Scientist: A tyrosine on one strand of the target meets both CDR1 and CDR3 of this nanobody. The target is tail tubular protein A from Negativicutes, and both chains are numbered sequentially.

Target: MLGTLSELDAINIILSSVGNDLVNSLDDEVDVDIANAKNILELTSRNIQRKGWDFNTYRYTMYPDVYTKKILWDNRIIKFSSEDGNTYAKRGNYLYNMSNQTDEYDREVVLTAIMALDFEDLPDCFKSYIAARAAIDFQSRYFGDQQVSQDLQYNMQEAYQDIVQYDMDMGNYNMLNLTNVSSVLERS

Starting nanobody: QVQLVESGGGSAQPGGSLRLSCAVSGSLFLANSMGWFRQAPGKQRELVARIYVLNGSPNYADSVKGRFTISRDNGWNTVYLQSNSLKPEDSAVYYCNVKKHQPVRRGEDNYWGQGTQVTVSS

Co-folded model of the target and the binder:
Amino acid sequence: MLGTLSELDAINIILSSVGNDLVNSLDDEVDVDIANAKNILELTSRNIQRKGWDFNTYRYTMYPDVYTKKILWDNRIIKFSSEDGNTYAKRGNYLYNMSNQTDEYDREVVLTAIMALDFEDLPDCFKSYIAARAAIDFQSRYFGDQQVSQDLQYNMQEAYQDIVQYDMDMGNYNMLNLTNVSSVLERS
Amino acid sequence: QVQLVESGGGSAQPGGSLRLSCAVSGSLFLANSMGWFRQAPGKQRELVARIYVLNGSPNYADSVKGRFTISRDNGWNTVYLQSNSLKPEDSAVYYCNVKKHQPVRRGEDNYWGQGTQVTVSS
């Protein structure tokens, strides 16, 4: 995709929010500001994606292993629901059928799943919003007083309207109203 | 977008072997399975073998079990079909396939190569 925001571009947006120099590479693992910017970018990305949008909502078909009959969990699944009336949970590294009290399967299971995408796989408007939001968080943590420039807030608000419009144009299939949440089932 | 290029097709005698290769390029984000289908003249395209990406498990059509073996390299850049004990009924155009998990609303989820001919003489 031509003209899309790179991860390096996003990190530089975050670093510039506090007046830091831009970087040409993310390979400096000992630079505290780069490490913190990466961390905030990753956390912000996951938090925004967790709401569930058309672009990251998938019909995910899970298949049992032919020998163990167990279904391996995909850690990219943030939230999910099933269409077969069963209640499922993550148990260790495997899918567990709570309704039938088993972790063995003789056929596939289909979930509607909210998936965590890597930054480079996101739609460009989501990359822009996530970078803008992360920059605000970084500035707040760096200065310690939660003070955020009016320009950063304005830019973030415009980027938010862009992602809402993008999601509406793609036929907003939002899973926020679904009741099946894997994190709730794992509290025990 | 995924691009698939098959190779290794050709002619064989009954009981012979061929090894098909599929070069895979492009994004494999959320790929579900990779594999091989075939289509003989006048017949529908049918599964031959696939590997599920998450767990590496193979799945074979009954007609090829024990004779064909599907495999891949570590990077999922190439998928292979080792076709042993070939029979005249194995003659078909063989297509490489990548299936991604389907976005709920839309999007392309199946990618196909152009096919490679396998002919087993009687």

How does the rest of the binder sit?

Colleague: That residue is the target's Tyr58. CDR3 runs along its strand, CDR1 also reaches Met115 and Leu117, and CDR2 lies by the loops around Tyr63 and Leu72. All structures and binding effects here are computed rather than measured, so they may be mistaken.

Scientist: Mutations always refer to the binder, and each variant is compared with the best design so far, the template. In the model, does Pro58Gly tighten or loosen the complex?

Colleague: Neither; the modelled complex is about as tight, so the template stays. This CDR2 proline only grazes the target's Val66, as does glycine, so there seems little contact to lose.

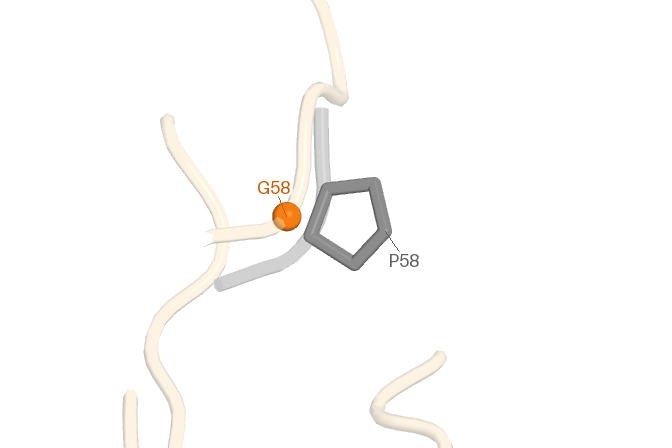
Pro58Gly, with no target residue near enough to draw; close-ups show the old side chain in gray, the new in orange and target residues in blue. Dashes in these pictures mark polar contacts in a single prediction; the text goes by what most predictions agree on, which may be fewer bonds.

Scientist: Would you call Gln102Glu a stronger or weaker binder?

Colleague: Stronger, by prediction, and it becomes the template. In CDR3, Gln102 already forms a backbone-to-backbone hydrogen bond with the target's Arg59. Glutamate keeps that bond and adds a salt bridge to the same arginine. With the shape nearly unchanged, the charge probably explains the gain.

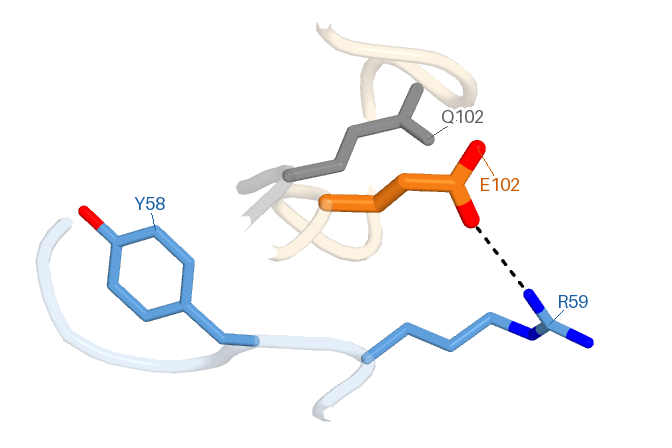
Gln102Glu beside the target's Tyr58 and Arg59.

Scientist: Is Arg105His expected to increase affinity?

Colleague: No change is expected, and Arg105 stays. In the template, this CDR3 arginine rests against the target's Asp54 and Tyr173. Histidine touches and hydrogen-bonds to Asp54 and Asn174, while the binder's Asn55 gains contact with the target's Leu72. The exchange appears to come out even.

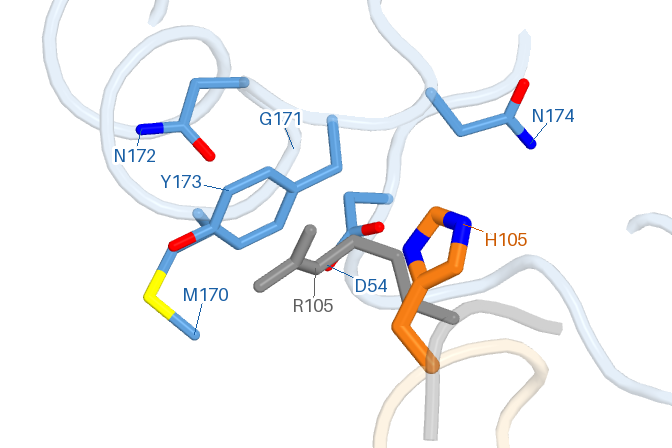
Arg105His with the target's Asp54 and the stretch from Met170 to Asn174.

Scientist: True or false: Pro103Asn weakens binding.

Colleague: False; it is predicted to bind more strongly, and joins the template. The CDR3 proline lies against the target's Tyr58. Asparagine preserves that contact and adds hydrogen bonds to the target backbone at Asp54, Phe55 and Thr57. Its amide can both donate and accept hydrogen bonds, which likely suits this stretch of main chain.

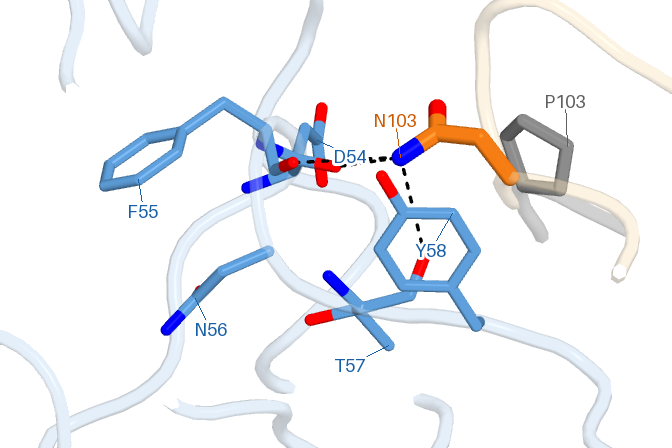
Pro103Asn alongside target residues Asp54 to Tyr58.

Scientist: Is Asn32Glu likely to strengthen binding?

Colleague: Yes, the model predicts so, and it is carried forward. Asn32 in CDR1 only brushes the target's Thr61 and Tyr63. Glutamate lies against Tyr63 and hydrogen-bonds to it. The longer side chain presumably closes the gap, and a carboxylate is a good partner for a tyrosine hydroxyl.

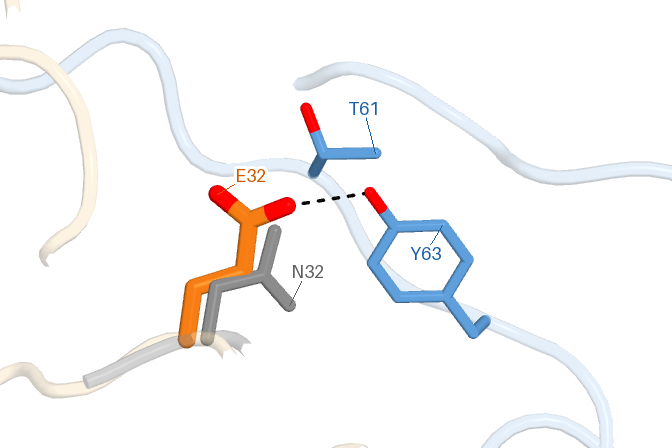
Asn32Glu near the target's Thr61 and Tyr63.

Scientist: Does Asn103Ile tighten or loosen the modelled complex?

Colleague: It loosens it in the model, so Asn103 stays. Isoleucine still meets the target's Tyr58, but its hydrocarbon side chain cannot hydrogen-bond to the backbone there. The salt bridge from the binder's Glu102 to Arg59 also disappears. The binder's Val104 and Arg105 pick up contacts with the target's Arg59 and Asn174 respectively, apparently too little to compensate.

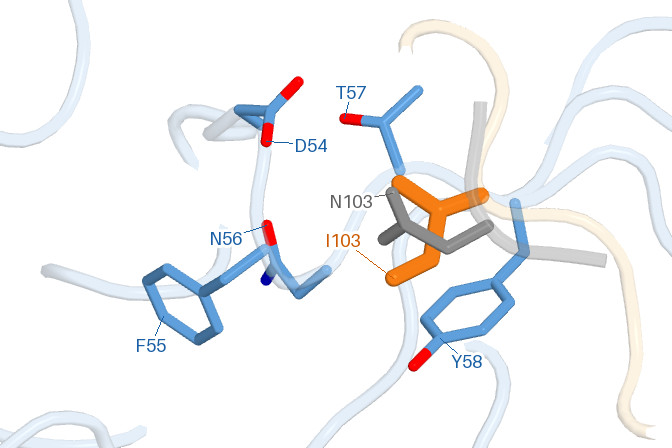
Asn103Ile with target residues Asp54 to Tyr58.

Scientist: Would Arg106Phe give a stronger or weaker binder?

Colleague: Neither; predicted binding is comparable, and the template is unchanged. This CDR3 arginine hydrogen-bonds to the target's Tyr58, whereas phenylalanine leans on Met170. A nonpolar contact seems to substitute for a polar one at little cost.

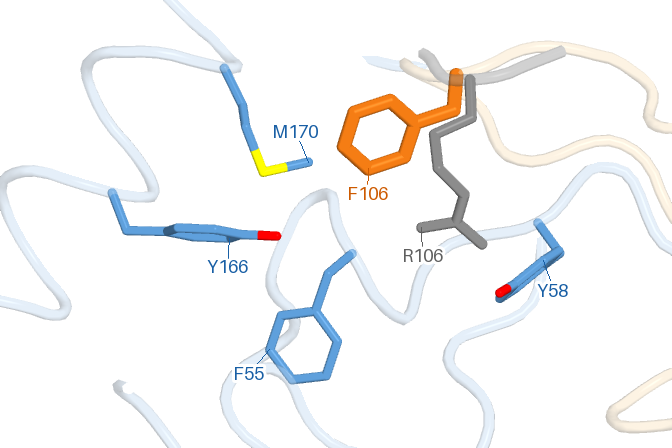
Arg106Phe among the target's Phe55, Tyr58, Tyr166 and Met170.

Scientist: Should we expect higher affinity from Leu30Ile?

Colleague: No, about the same is expected, so it isn't adopted. Leu30 in CDR1 sits against the target's Tyr58 and Met115, and isoleucine adds Tyr60. The binder's Phe29 also reaches the target's Ala116, and its His101 hydrogen-bonds to the backbone of Thr61. The contacts don't explain why these additions bring no gain.

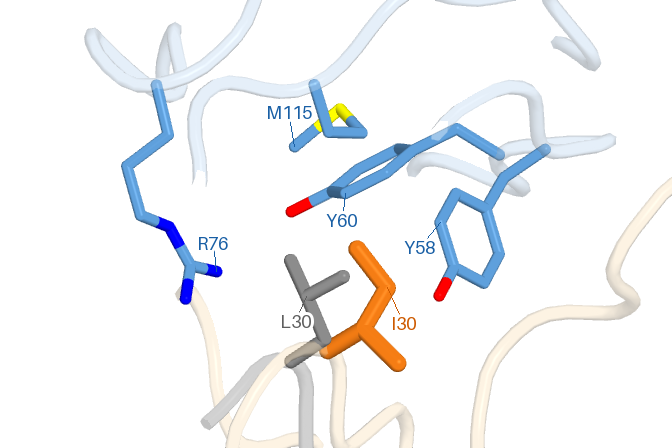
Leu30Ile facing the target's Tyr58, Tyr60 and Met115.

Scientist: True or false: Phe29Trp makes the binder weaker.

Colleague: False; its predicted binding hardly shifts, and the template stands. Phe29 in CDR1 touches the target's Leu117, and the larger tryptophan spreads onto Tyr58 and Met115 too. The binder's Leu30 already contacts those residues, so perhaps extra coverage adds little.

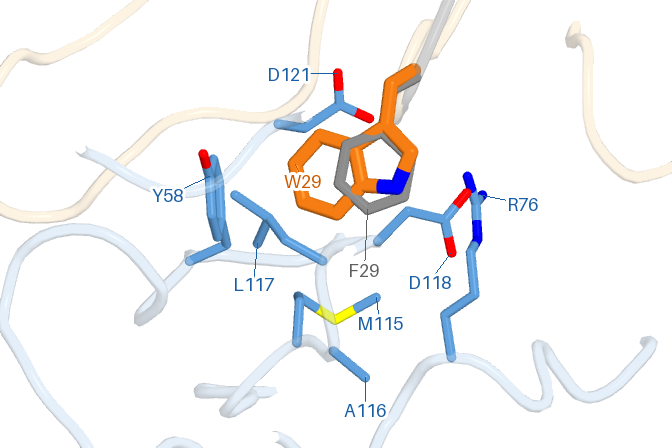
Phe29Trp with the target's Tyr58, Met115, Leu117 and Asp121.

Scientist: Is His101Trp likely to improve binding?

Colleague: No, it is predicted to weaken it greatly, and is dropped. His101 in CDR3 nestles against the target's Tyr60 and Thr61. Tryptophan keeps Tyr60 but trades Thr61 for Tyr58, while the binder's Phe29 gains contact with the target's Asp121. The double ring may be too bulky to sit where histidine does.

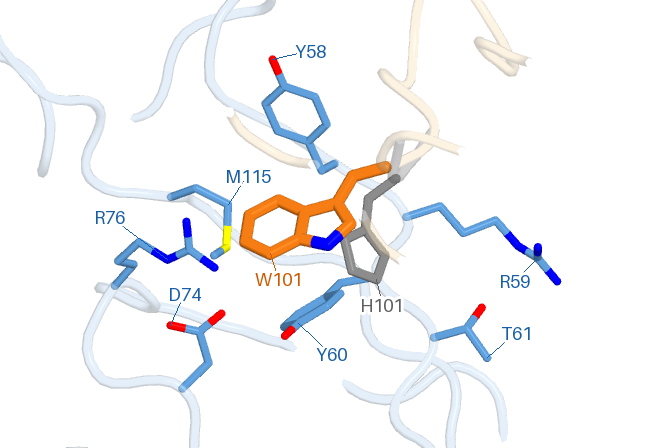
His101Trp beside the target's strand from Tyr58 to Thr61.

Scientist: In the model, does His101Phe tighten or loosen the complex?

Colleague: The modelled complex loosens, though less than with tryptophan, and His101 stays. Phenylalanine likewise touches the target's Tyr58 and Tyr60 and gives up Thr61. Both replacements are larger and less polar than histidine, which suggests that this spot prefers a compact, polar ring.

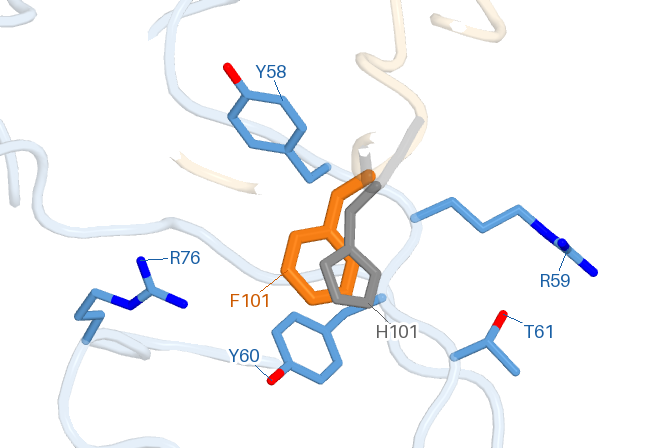
His101Phe with target residues Tyr58 to Thr61 and Arg76.

Scientist: With Ser57Gly, is the binder stronger or weaker?

Colleague: Weaker, as computed, so the serine remains. In the template, this CDR2 residue only skims the target's Pro64, Asp65 and Val66, and glycine skims just Val66. Such faint contacts hardly explain the loss. Serine does hydrogen-bond to Asp65 in the starting model, so its hydroxyl may matter, or glycine may make the loop too flexible.

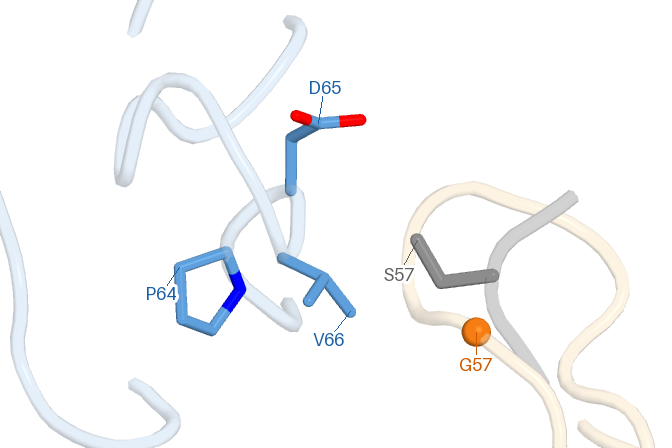
Ser57Gly near the target's Pro64, Asp65 and Val66.

Scientist: Is Leu54Val expected to raise affinity?

Colleague: No change is expected, and we keep Leu54. This CDR2 leucine contacts the target's Leu72 and Asp74. The shorter valine reaches only Leu72, so the touch on Asp74 seems dispensable.

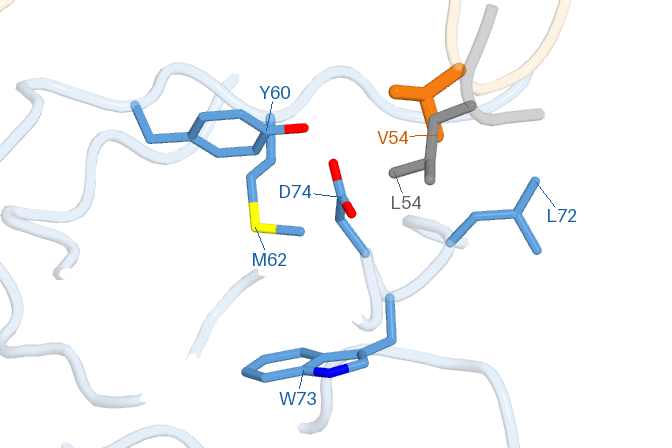
Leu54Val by the target's Leu72, Trp73 and Asp74.

Scientist: True or false: Leu54Asn+Asn103Pro weakens binding.

Colleague: True; predicted binding is far weaker, and neither mutation is kept. The binder's Asn54 leaves the target's Leu72 and Asp74 to touch Tyr63 and hydrogen-bond to its backbone. Pro103 retains contact with Tyr58 but loses asparagine's bonds to the target backbone. Elsewhere, the binder's His101 bonds to the backbone of Thr61 and its Val104 touches Arg59. Proline undoes an earlier gain and probably contributes, but Leu54Asn never appears alone, so its share is unknown.

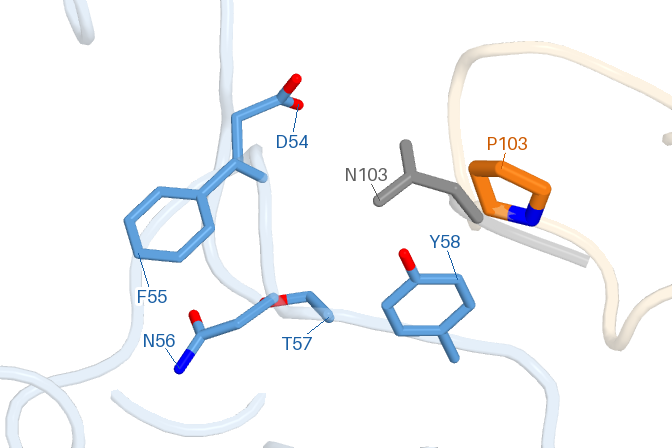
The Asn103Pro mutation of this pair, with target residues Asp54 to Tyr58.

Scientist: Is Phe29Leu+Leu30Met likely to strengthen binding?

Colleague: Yes, according to the prediction, and both enter the template. Leu29 keeps phenylalanine's contact with the target's Leu117 and adds Asp121. Met30 keeps Tyr58 and Met115 and extends to Tyr60 and Leu117. Flexible nonpolar side chains may fit this largely hydrophobic patch better together, but neither mutation can be credited separately.

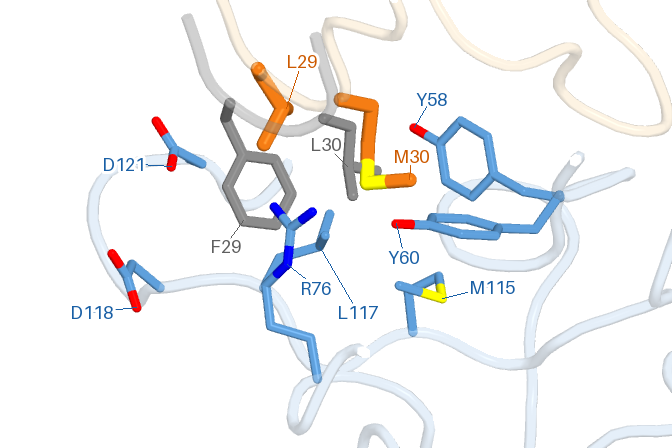
Phe29Leu+Leu30Met against the target's Tyr58, Tyr60, Met115, Leu117 and Asp121.

Scientist: Does Val104Ile tighten or loosen the computed complex?

Colleague: Neither; it is modelled as about equally tight, and Val104 stays. This CDR3 valine pairs its backbone with the target's Thr57 and lies against Thr57 and Tyr58. Isoleucine keeps the Thr57 interactions but loses Tyr58, and the binder's Arg106 loses its hydrogen bond to that tyrosine. Those losses appear to cost little.

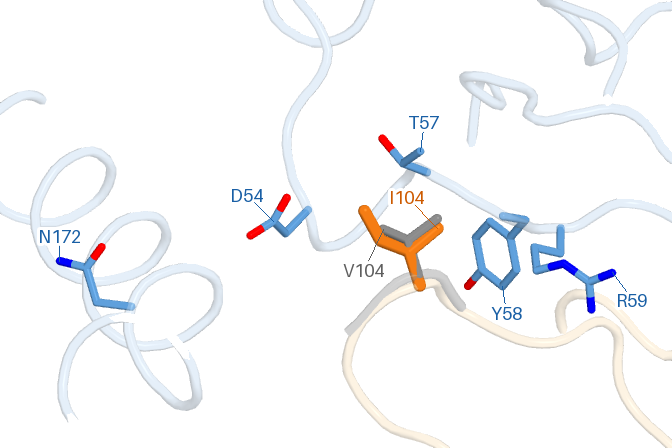
Val104Ile beside the target's Thr57, Tyr58 and Arg59.

Scientist: Would you call Val104Glu stronger or weaker?

Colleague: Neither; predicted binding is comparable, so the template stays. Glutamate gives up valine's backbone bond and its contacts with the target's Thr57 and Tyr58, and brings a negative charge near the target's Asp54. The binder's Arg106 again loses its bond to Tyr58. That all looks unfavorable, and the contacts don't account for the neutral result.

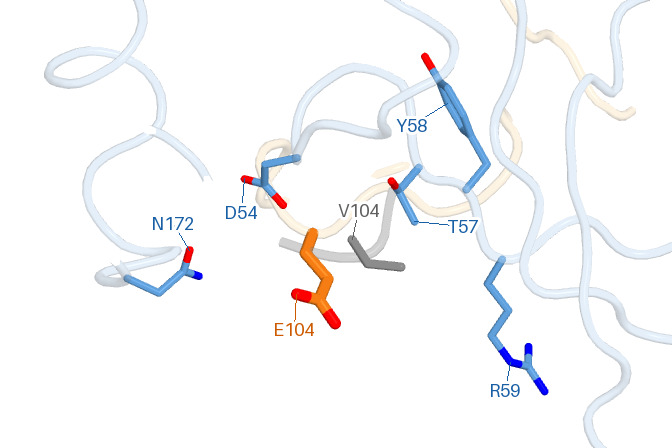
Val104Glu with the target's Asp54, Thr57 and Tyr58.

Scientist: Which design comes out best overall?

Colleague: The one carrying Phe29Leu+Leu30Met+Asn32Glu+Gln102Glu+Pro103Asn. It is predicted to bind far better than the starting nanobody, and its interface is modelled with confidence.

Final nanobody: QVQLVESGGGSAQPGGSLRLSCAVSGSLLMAESMGWFRQAPGKQRELVARIYVLNGSPNYADSVKGRFTISRDNGWNTVYLQSNSLKPEDSAVYYCNVKKHENVRRGEDNYWGQGTQVTVSS

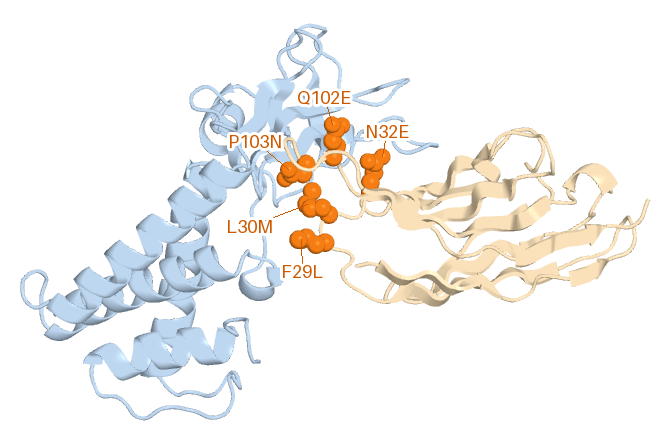
The whole final complex, with the target in pale blue, the binder in pale orange and side chains that differ from the start as orange spheres.

Scientist: So what does this target want from a binder?

Colleague: The predictions favor a CDR3 matched to the target's stretch from Asp54 to Thr61. That means a compact histidine at binder position 101 against Tyr60 and Thr61, glutamate at 102 opposite Arg59, and asparagine at 103 bonding to the target backbone. In CDR1, they favor leucine and methionine together at 29 and 30 over the patch around the target's Tyr58, Met115 and Leu117, plus glutamate at 32 to reach Tyr63. In CDR2, they favor keeping serine at 57, which bonds to the target's Asp65 in the final model, and leucine or valine at 54 against Leu72.

Binder positions 58 and 104 to 106 tolerate the replacements tried, with no predicted gain. The predictions argue against larger aromatics at 101, nonpolar residues at 103, glycine at 57, and asparagine at 54 combined with proline at 103.